# Design review: a minibinder against a CO dehydrogenase flavoprotein domain

A histidine on one of the target's strands is the most distinctive residue of this site, offering both a flat ring to lean against and nitrogens for hydrogen bonding. The target is a CO dehydrogenase flavoprotein C-terminal domain-containing protein from Alphaproteobacteria, and the binder is a helical minibinder of 89 residues.

Target sequence: MHITERDGTFTAQHVTGPTHNMLRLTVGRGSPQEFAVTVLPAVGECRHHEGLTAEEVIPAIRSGLADANAALKADYVIKAAEIVENDSRQRGIYEYLTRKIIEKAAETPLA

Starting binder: MSERERAEIYFEDTLEDIAMDLKLEFGLSDEAAREIVAYYRPRLRELHARHPPSFDPRRNPWYDTPEGREVWEEILARAREEARREAAQ

A model of the two together, with the target as the first chain:
Amino acid sequence: MHITERDGTFTAQHVTGPTHNMLRLTVGRGSPQEFAVTVLPAVGECRHHEGLTAEEVIPAIRSGLADANAALKADYVIKAAEIVENDSRQRGIYEYLTRKIIEKAAETPLA
Amino acid sequence: MSERERAEIYFEDTLEDIAMDLKLEFGLSDEAAREIVAYYRPRLRELHARHPPSFDPRRNPWYDTPEGREVWEEILARAREEARREAAQ
């Protein structure tokens, strides 16, 4: 997995065998808040009949954030999220990617 | 950080990602997924060394090879067998 950061926005890319998932999160600190999930257009060839939806990933992102904050004893919040329409539909992948992004954020000063 | 140290970090991240895929795809325990990855670690290290990481989000350099696809299929077969074994308990 590869995580890059620019101005508090982290991009995680998970590619193993035939699976691929991208998650981009804009991370901050503060009180819990709602956040928008943007579904970016499909990239490359797609094997799924239906694209991913914002609604199906939000609970996983929230769970990953909660787990990471608990482990780090921190108060990170997510301000915005981006996913790719034709990425792999795997249970738990967005929870995993969220946790890894927040761990990376803990290593990187936020403005 | 040296190029060798960076390459080792990328390799270990790849192993973690594979173990996670096995857990997500087959419902394996963390222990079972990690044991499968540990068994294939020497072959995965050779593949990873010959096919360095790409930053293209749609590319898996080692999977895009006949030998990489063969190793992947062996990993999946072992994961399926382990999932059947765990389900029978």

None of these binders has been made or assayed, so all structures and binding effects are predictions.

At the start, the binder's first helix lies across that histidine, His14, and reaches the target's Met1, Thr16, Ile93 and Tyr96. A binder loop and the third helix meet the target loop running from Thr16 to Pro18. Each mutant is built on and compared with the current lead, initially the starting binder.

1. W72Y replaces a third-helix tryptophan that rests on the target's Thr16, Gly17 and Pro18. The predicted verdict is improved binding, and the mutant becomes the current lead. Tyr72 keeps only Pro18. Elsewhere, binder Asp17 gains hydrogen bonds to target His14 and the Val15 backbone while losing its bond to Tyr96, binder Met20 reaches His14, and binder Glu16 loses its salt bridge to target Lys100. The smaller ring may let the first helix settle against the strand.

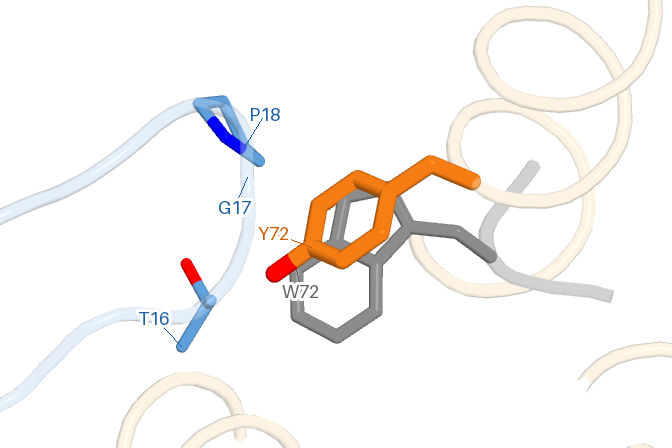
W72Y is shown with the old side chain in gray, the new one in orange, and target Thr16, Gly17 and Pro18 in blue. In every panel, a dashed line is a polar contact in that particular model; the text goes by what most predictions agree on, which may be fewer bonds.

2. Y72L exchanges the ring lying on target Pro18 for a branched aliphatic side chain. The modelled grip loosens sharply, and Tyr72 stays. The mutant cannot be placed reliably on the target, so its contacts are unknown. Since tryptophan and tyrosine both do better, the proline probably favors an aromatic face.

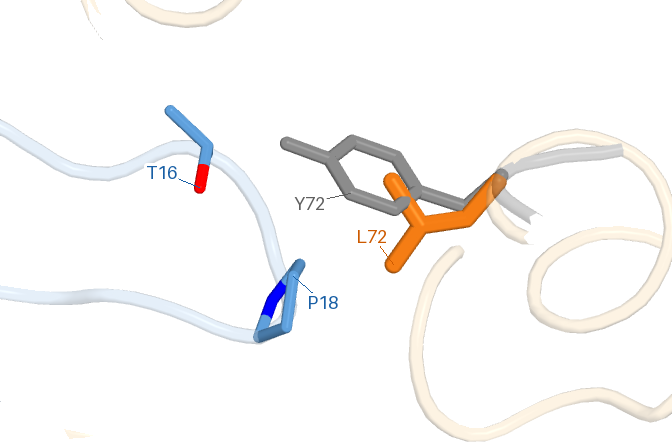
Y72L is laid onto the earlier design's pose, beside target Thr16 and Pro18.

3. M20I alters a first-helix methionine that touches target His14 and Tyr96. With isoleucine introduced, predicted affinity rises, and the edit is carried forward. Ile20 meets the same rings, while binder Arg58 loses a hydrogen bond to target Asn86. The contacts do not explain the gain, though a less flexible hydrophobic side chain may fill this space at a lower entropic cost.

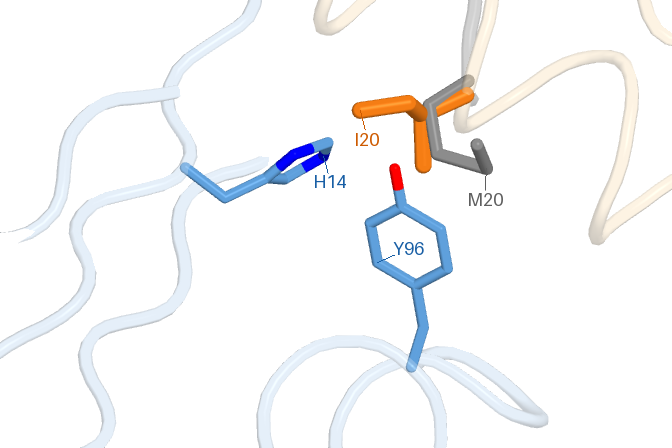
M20I is shown with target His14 and Tyr96.

4. D17W replaces a first-helix aspartate that sits against target Met1, His14 and Val15, hydrogen bonding to the histidine and to the backbone of the others. On this prediction, the edit would make binding much weaker, so Asp17 stays. No dependable binding arrangement emerges. The indole probably crowds the site, and it cannot accept hydrogen bonds as a carboxylate does.

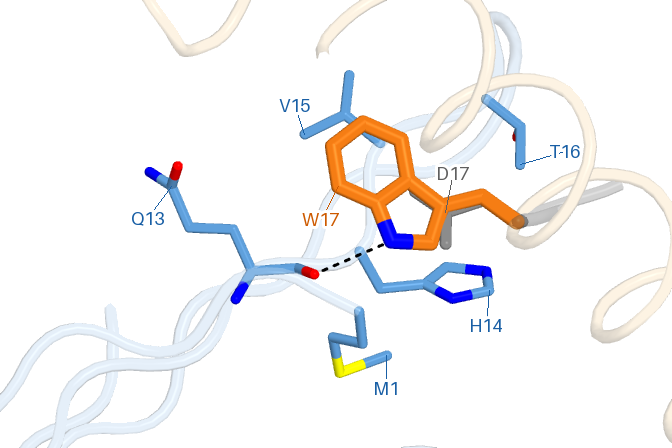
D17W is shown with target Met1 and Gln13 through Thr16.

5. N60A shortens a loop asparagine that contacts target Thr16 and Gly17 and hydrogen bonds to the Thr16 backbone. With this edit, computed affinity stays about where it was, and the current lead is kept. Ala60 only grazes target Val15, Thr16 and Gly17. The asparagine's bond seems to add little, perhaps because water serves as well.

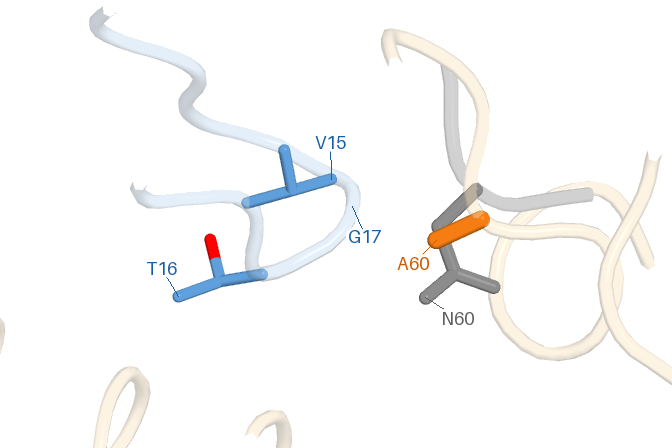
N60A is shown with target Val15, Thr16 and Gly17.

6. D13Y replaces a first-helix aspartate that just brushes target Met1 and His2. The edit helps predicted binding and joins the current lead. Tyr13 lies against both residues. The added surface may be useful, although contact with a potentially mobile chain end is an uncertain explanation.

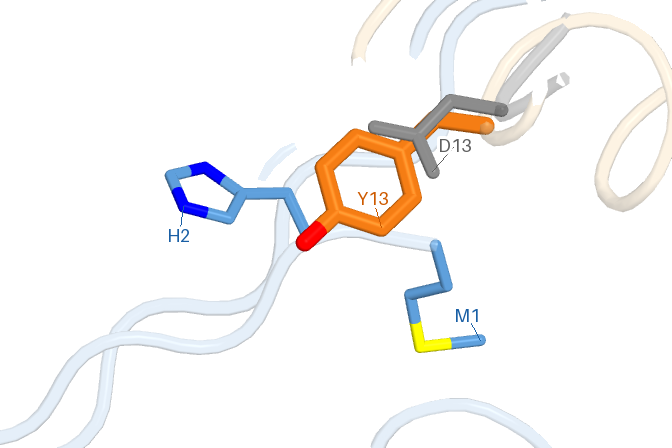
D13Y is shown with target Met1 and His2.

7. Y10F removes the hydroxyl from a first-helix tyrosine that has no lasting contact with the target. The computed verdict is essentially unchanged binding, and Tyr10 stays. Phe10 also remains off the interface, which probably explains why the hydroxyl matters so little.

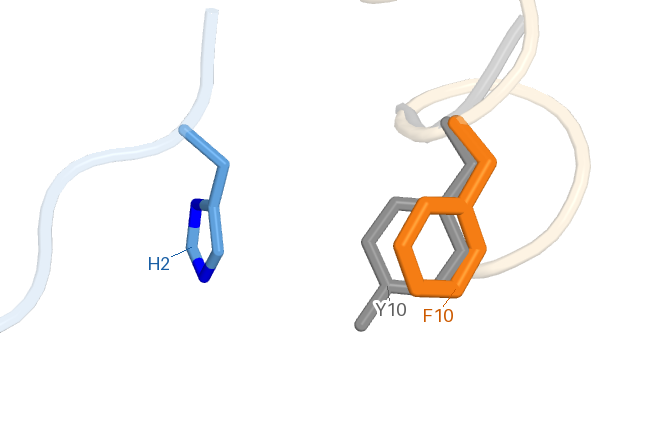
Y10F is shown with target His2.

8. Y63L changes a loop tyrosine resting on target Gly17 and Pro18. The predicted grip tightens, making this mutant the current lead. Leu63 touches target Thr16 and Pro18, and binder Asp64 takes up the contact with Gly17. Binder Arg58 leaves target Val84 and Asp87, and binder Trp62 loses its hydrogen bond to the Thr16 backbone. Leucine may fit the target loop well enough to outweigh those losses.

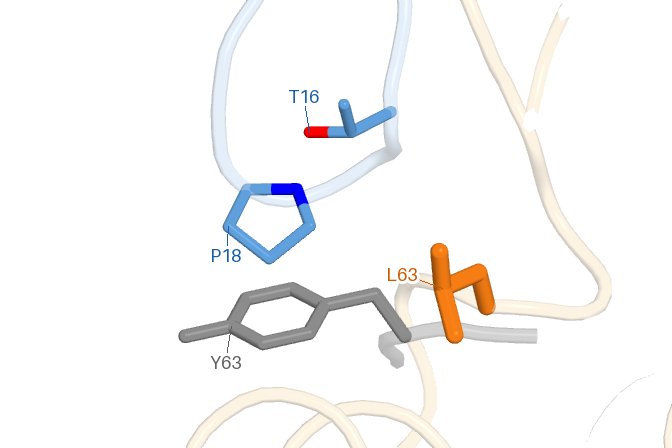
Y63L is shown with target Thr16 and Pro18, the old binder laid onto the new pose.

9. K23A trims a first-helix lysine that skims target Tyr96. With alanine introduced, modelled affinity holds roughly steady, and the edit is not kept. Ala23 makes no persistent contact. Binder Asp21 and Arg58 gain hydrogen bonds, while binder Leu63 and Asp64 lose touch with target Thr16 and Gly17, respectively. These changes may cancel or simply be minor.

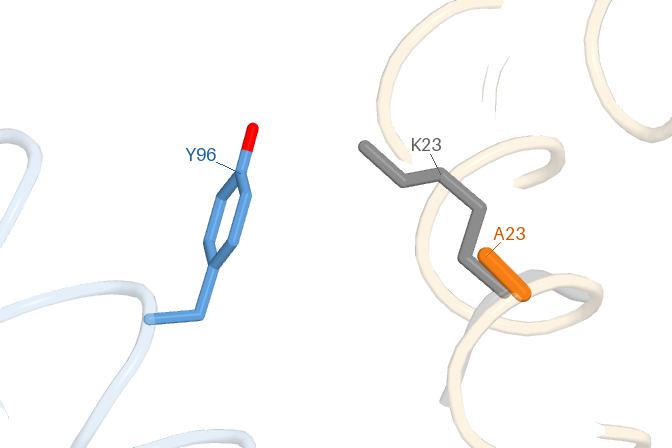
K23A is shown with target Tyr96.

10. P57L replaces a loop proline that leans on target Gln13. On this prediction, binding would be far weaker, so Pro57 stays. Leu57 has no stable partner and binder Asp64 leaves target Gly17, and new polar contacts from binder Asp21 and Arg58 do not compensate. Proline's constrained backbone probably helps hold the loop in a shape that fits the target.

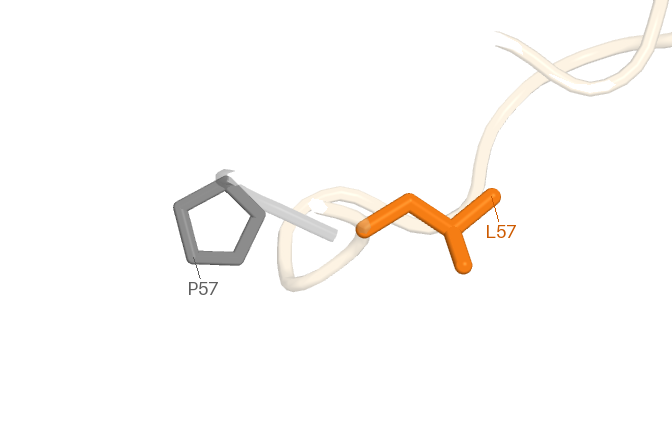
P57L is shown with the old binder laid onto the new pose and no target residue near enough to draw.

11. K23E reverses the charge of the lysine at the edge of target Tyr96. Expected affinity stays about where it was, and Lys23 is retained. Glu23 does not engage the target consistently, and binder Asp17 loses its packing against target Val15. Lysine, alanine and glutamate fare alike, suggesting that this position is peripheral.

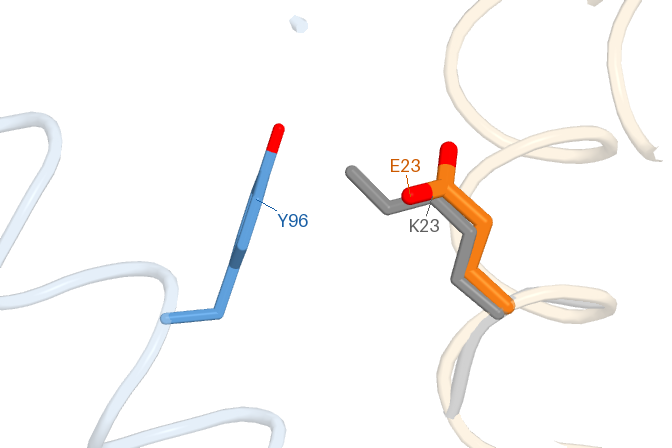
K23E is shown with target Tyr96.

12. D17H puts an imidazole in place of the carboxylate bonded to target His14 and the backbone of Met1 and Val15. The edit badly hurts predicted binding and is dropped. His17 still touches His14 and Val15 and keeps the Val15 bond, but it loses Met1 and the bond to His14. Binder Tyr13 also leaves Met1, and binder Arg58 leaves target Val43. Together with D17W, this suggests a need for a small, charged acceptor that can serve several partners.

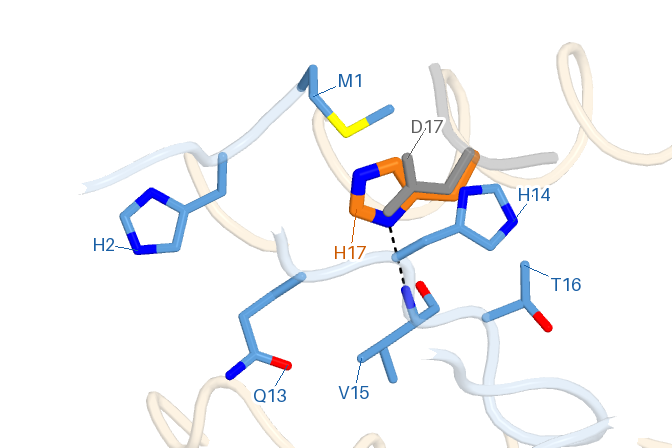
D17H is shown with target Met1, His2 and Gln13 through Thr16.

13. I20D places a charge where isoleucine meets target His14 and Tyr96. The predicted verdict is greatly reduced binding, and Ile20 stays. Asp20 touches both rings and adds a hydrogen bond to Tyr96. Binder Asp17 and Arg58 gain polar contacts, while binder Leu63 and Asp64 lose some packing on the target loop. Stripping water from a carboxylate here probably costs more than the new bonds return.

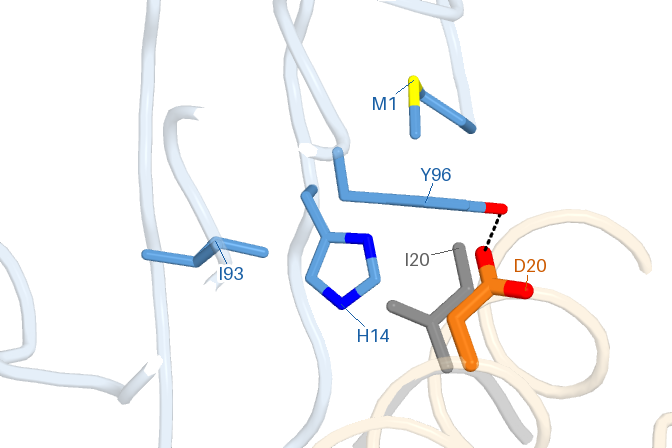
I20D is shown with target Met1, His14, Ile93 and Tyr96.

14. I20F sets an aromatic ring at the same position, where isoleucine contacts target His14 and Tyr96. The modelled grip loosens greatly, and the current lead stands. The mutant has no trustworthy placement from which to read contacts. Phenylalanine is likely too bulky for a space that accepts methionine and prefers isoleucine.

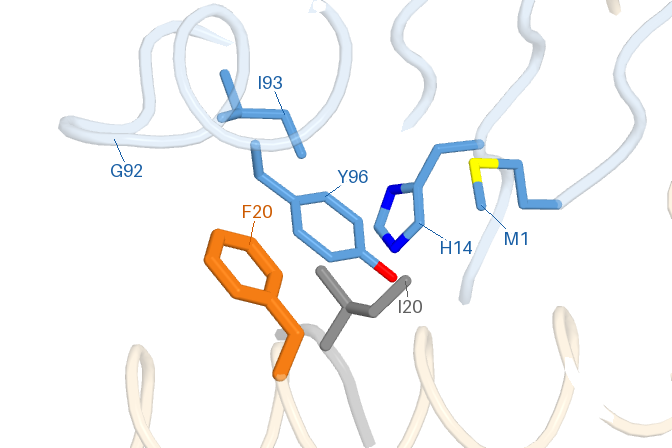
I20F is shown with target Met1, His14, Gly92, Ile93 and Tyr96.

15. Y13D restores the original aspartate in place of the tyrosine lying on target Met1 and His2. With aspartate reintroduced, computed affinity holds about steady, and the current lead keeps Tyr13. Asp13 forms a backbone-to-backbone hydrogen bond with Met1, binder Glu16 loses its bond to Met1, and binder Asn60 gains a bond to the target's Val15 backbone. Tyrosine's earlier advantage is not reproduced now that Leu63 is present, so it may depend on context or be less secure than it seemed.

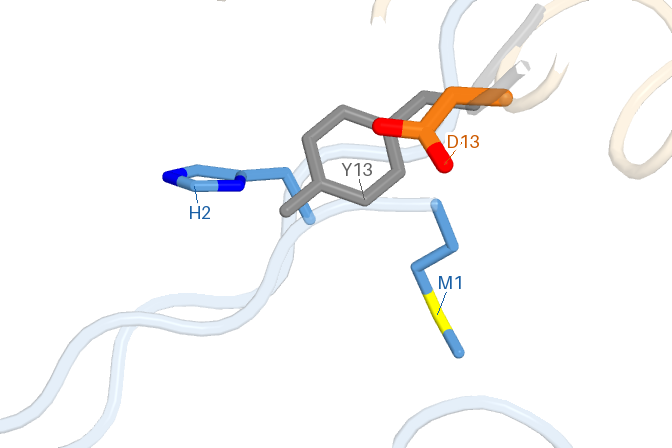
Y13D is shown with target Met1 and His2.

16. I18F enlarges a first-helix isoleucine that rests on target Thr16. On this prediction, the edit would make binding much weaker, and Ile18 stays. Phe18 touches Thr16 and Pro18, and binder Trp62 also reaches Pro18, but the binder shifts on the target. Its Tyr13 leaves target Met1 and His2, and its Glu16 loses the bond to Met1. The larger ring probably levers the helix away from the target's amino terminus.

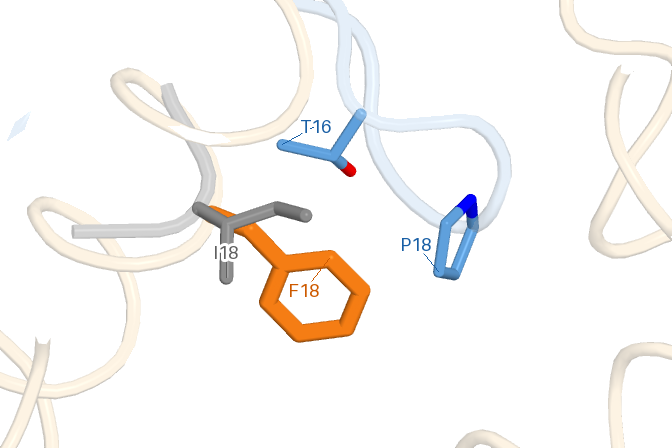
I18F is shown with target Thr16 and Pro18.

The best design combines D13Y, M20I, Y63L and W72Y. It is predicted to bind far better than the starting binder, and its interface is modelled with confidence.

Final binder: MSERERAEIYFEYTLEDIAIDLKLEFGLSDEAAREIVAYYRPRLRELHARHPPSFDPRRNPWLDTPEGREVYEEILARAREEARREAAQ

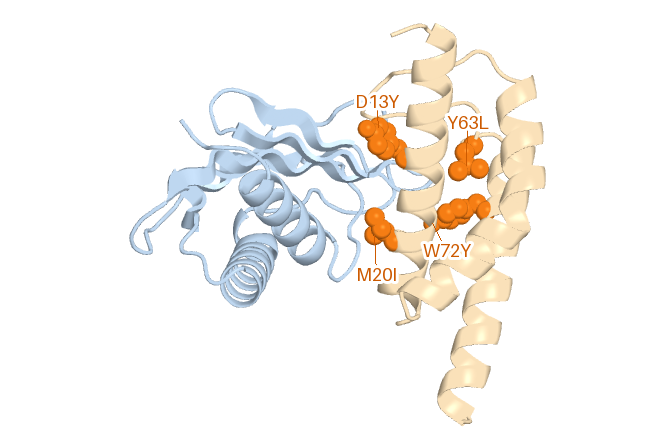
The final complex shows the target in pale blue and the binder in pale orange, with side chains that differ from the start as orange spheres.

The predictions favor a binder whose first helix is seated on target His14. Binder position 17 calls for aspartate, which bonds to that histidine and to the backbone of Met1 and Val15. Position 20 prefers a medium-sized aliphatic side chain against target His14 and Tyr96, with isoleucine the best of those tried, and position 18 suits isoleucine against target Thr16. Binder Asp21 bonds to target His14, Thr19 and Gln90, and binder Leu24 covers Gly92 and Ile93, but neither position has been varied.

Around target Pro18, the predictions favor tyrosine at binder position 72 and leucine at 63, with proline retained at 57 beside target Gln13. Tyrosine at 13 is a less certain benefit, and positions 10, 23 and 60 tolerate the edits tried. The changes to avoid are rings at 17, 18 or 20, a carboxylate at 20, and leucine at 57 or 72, even where they bring new contacts.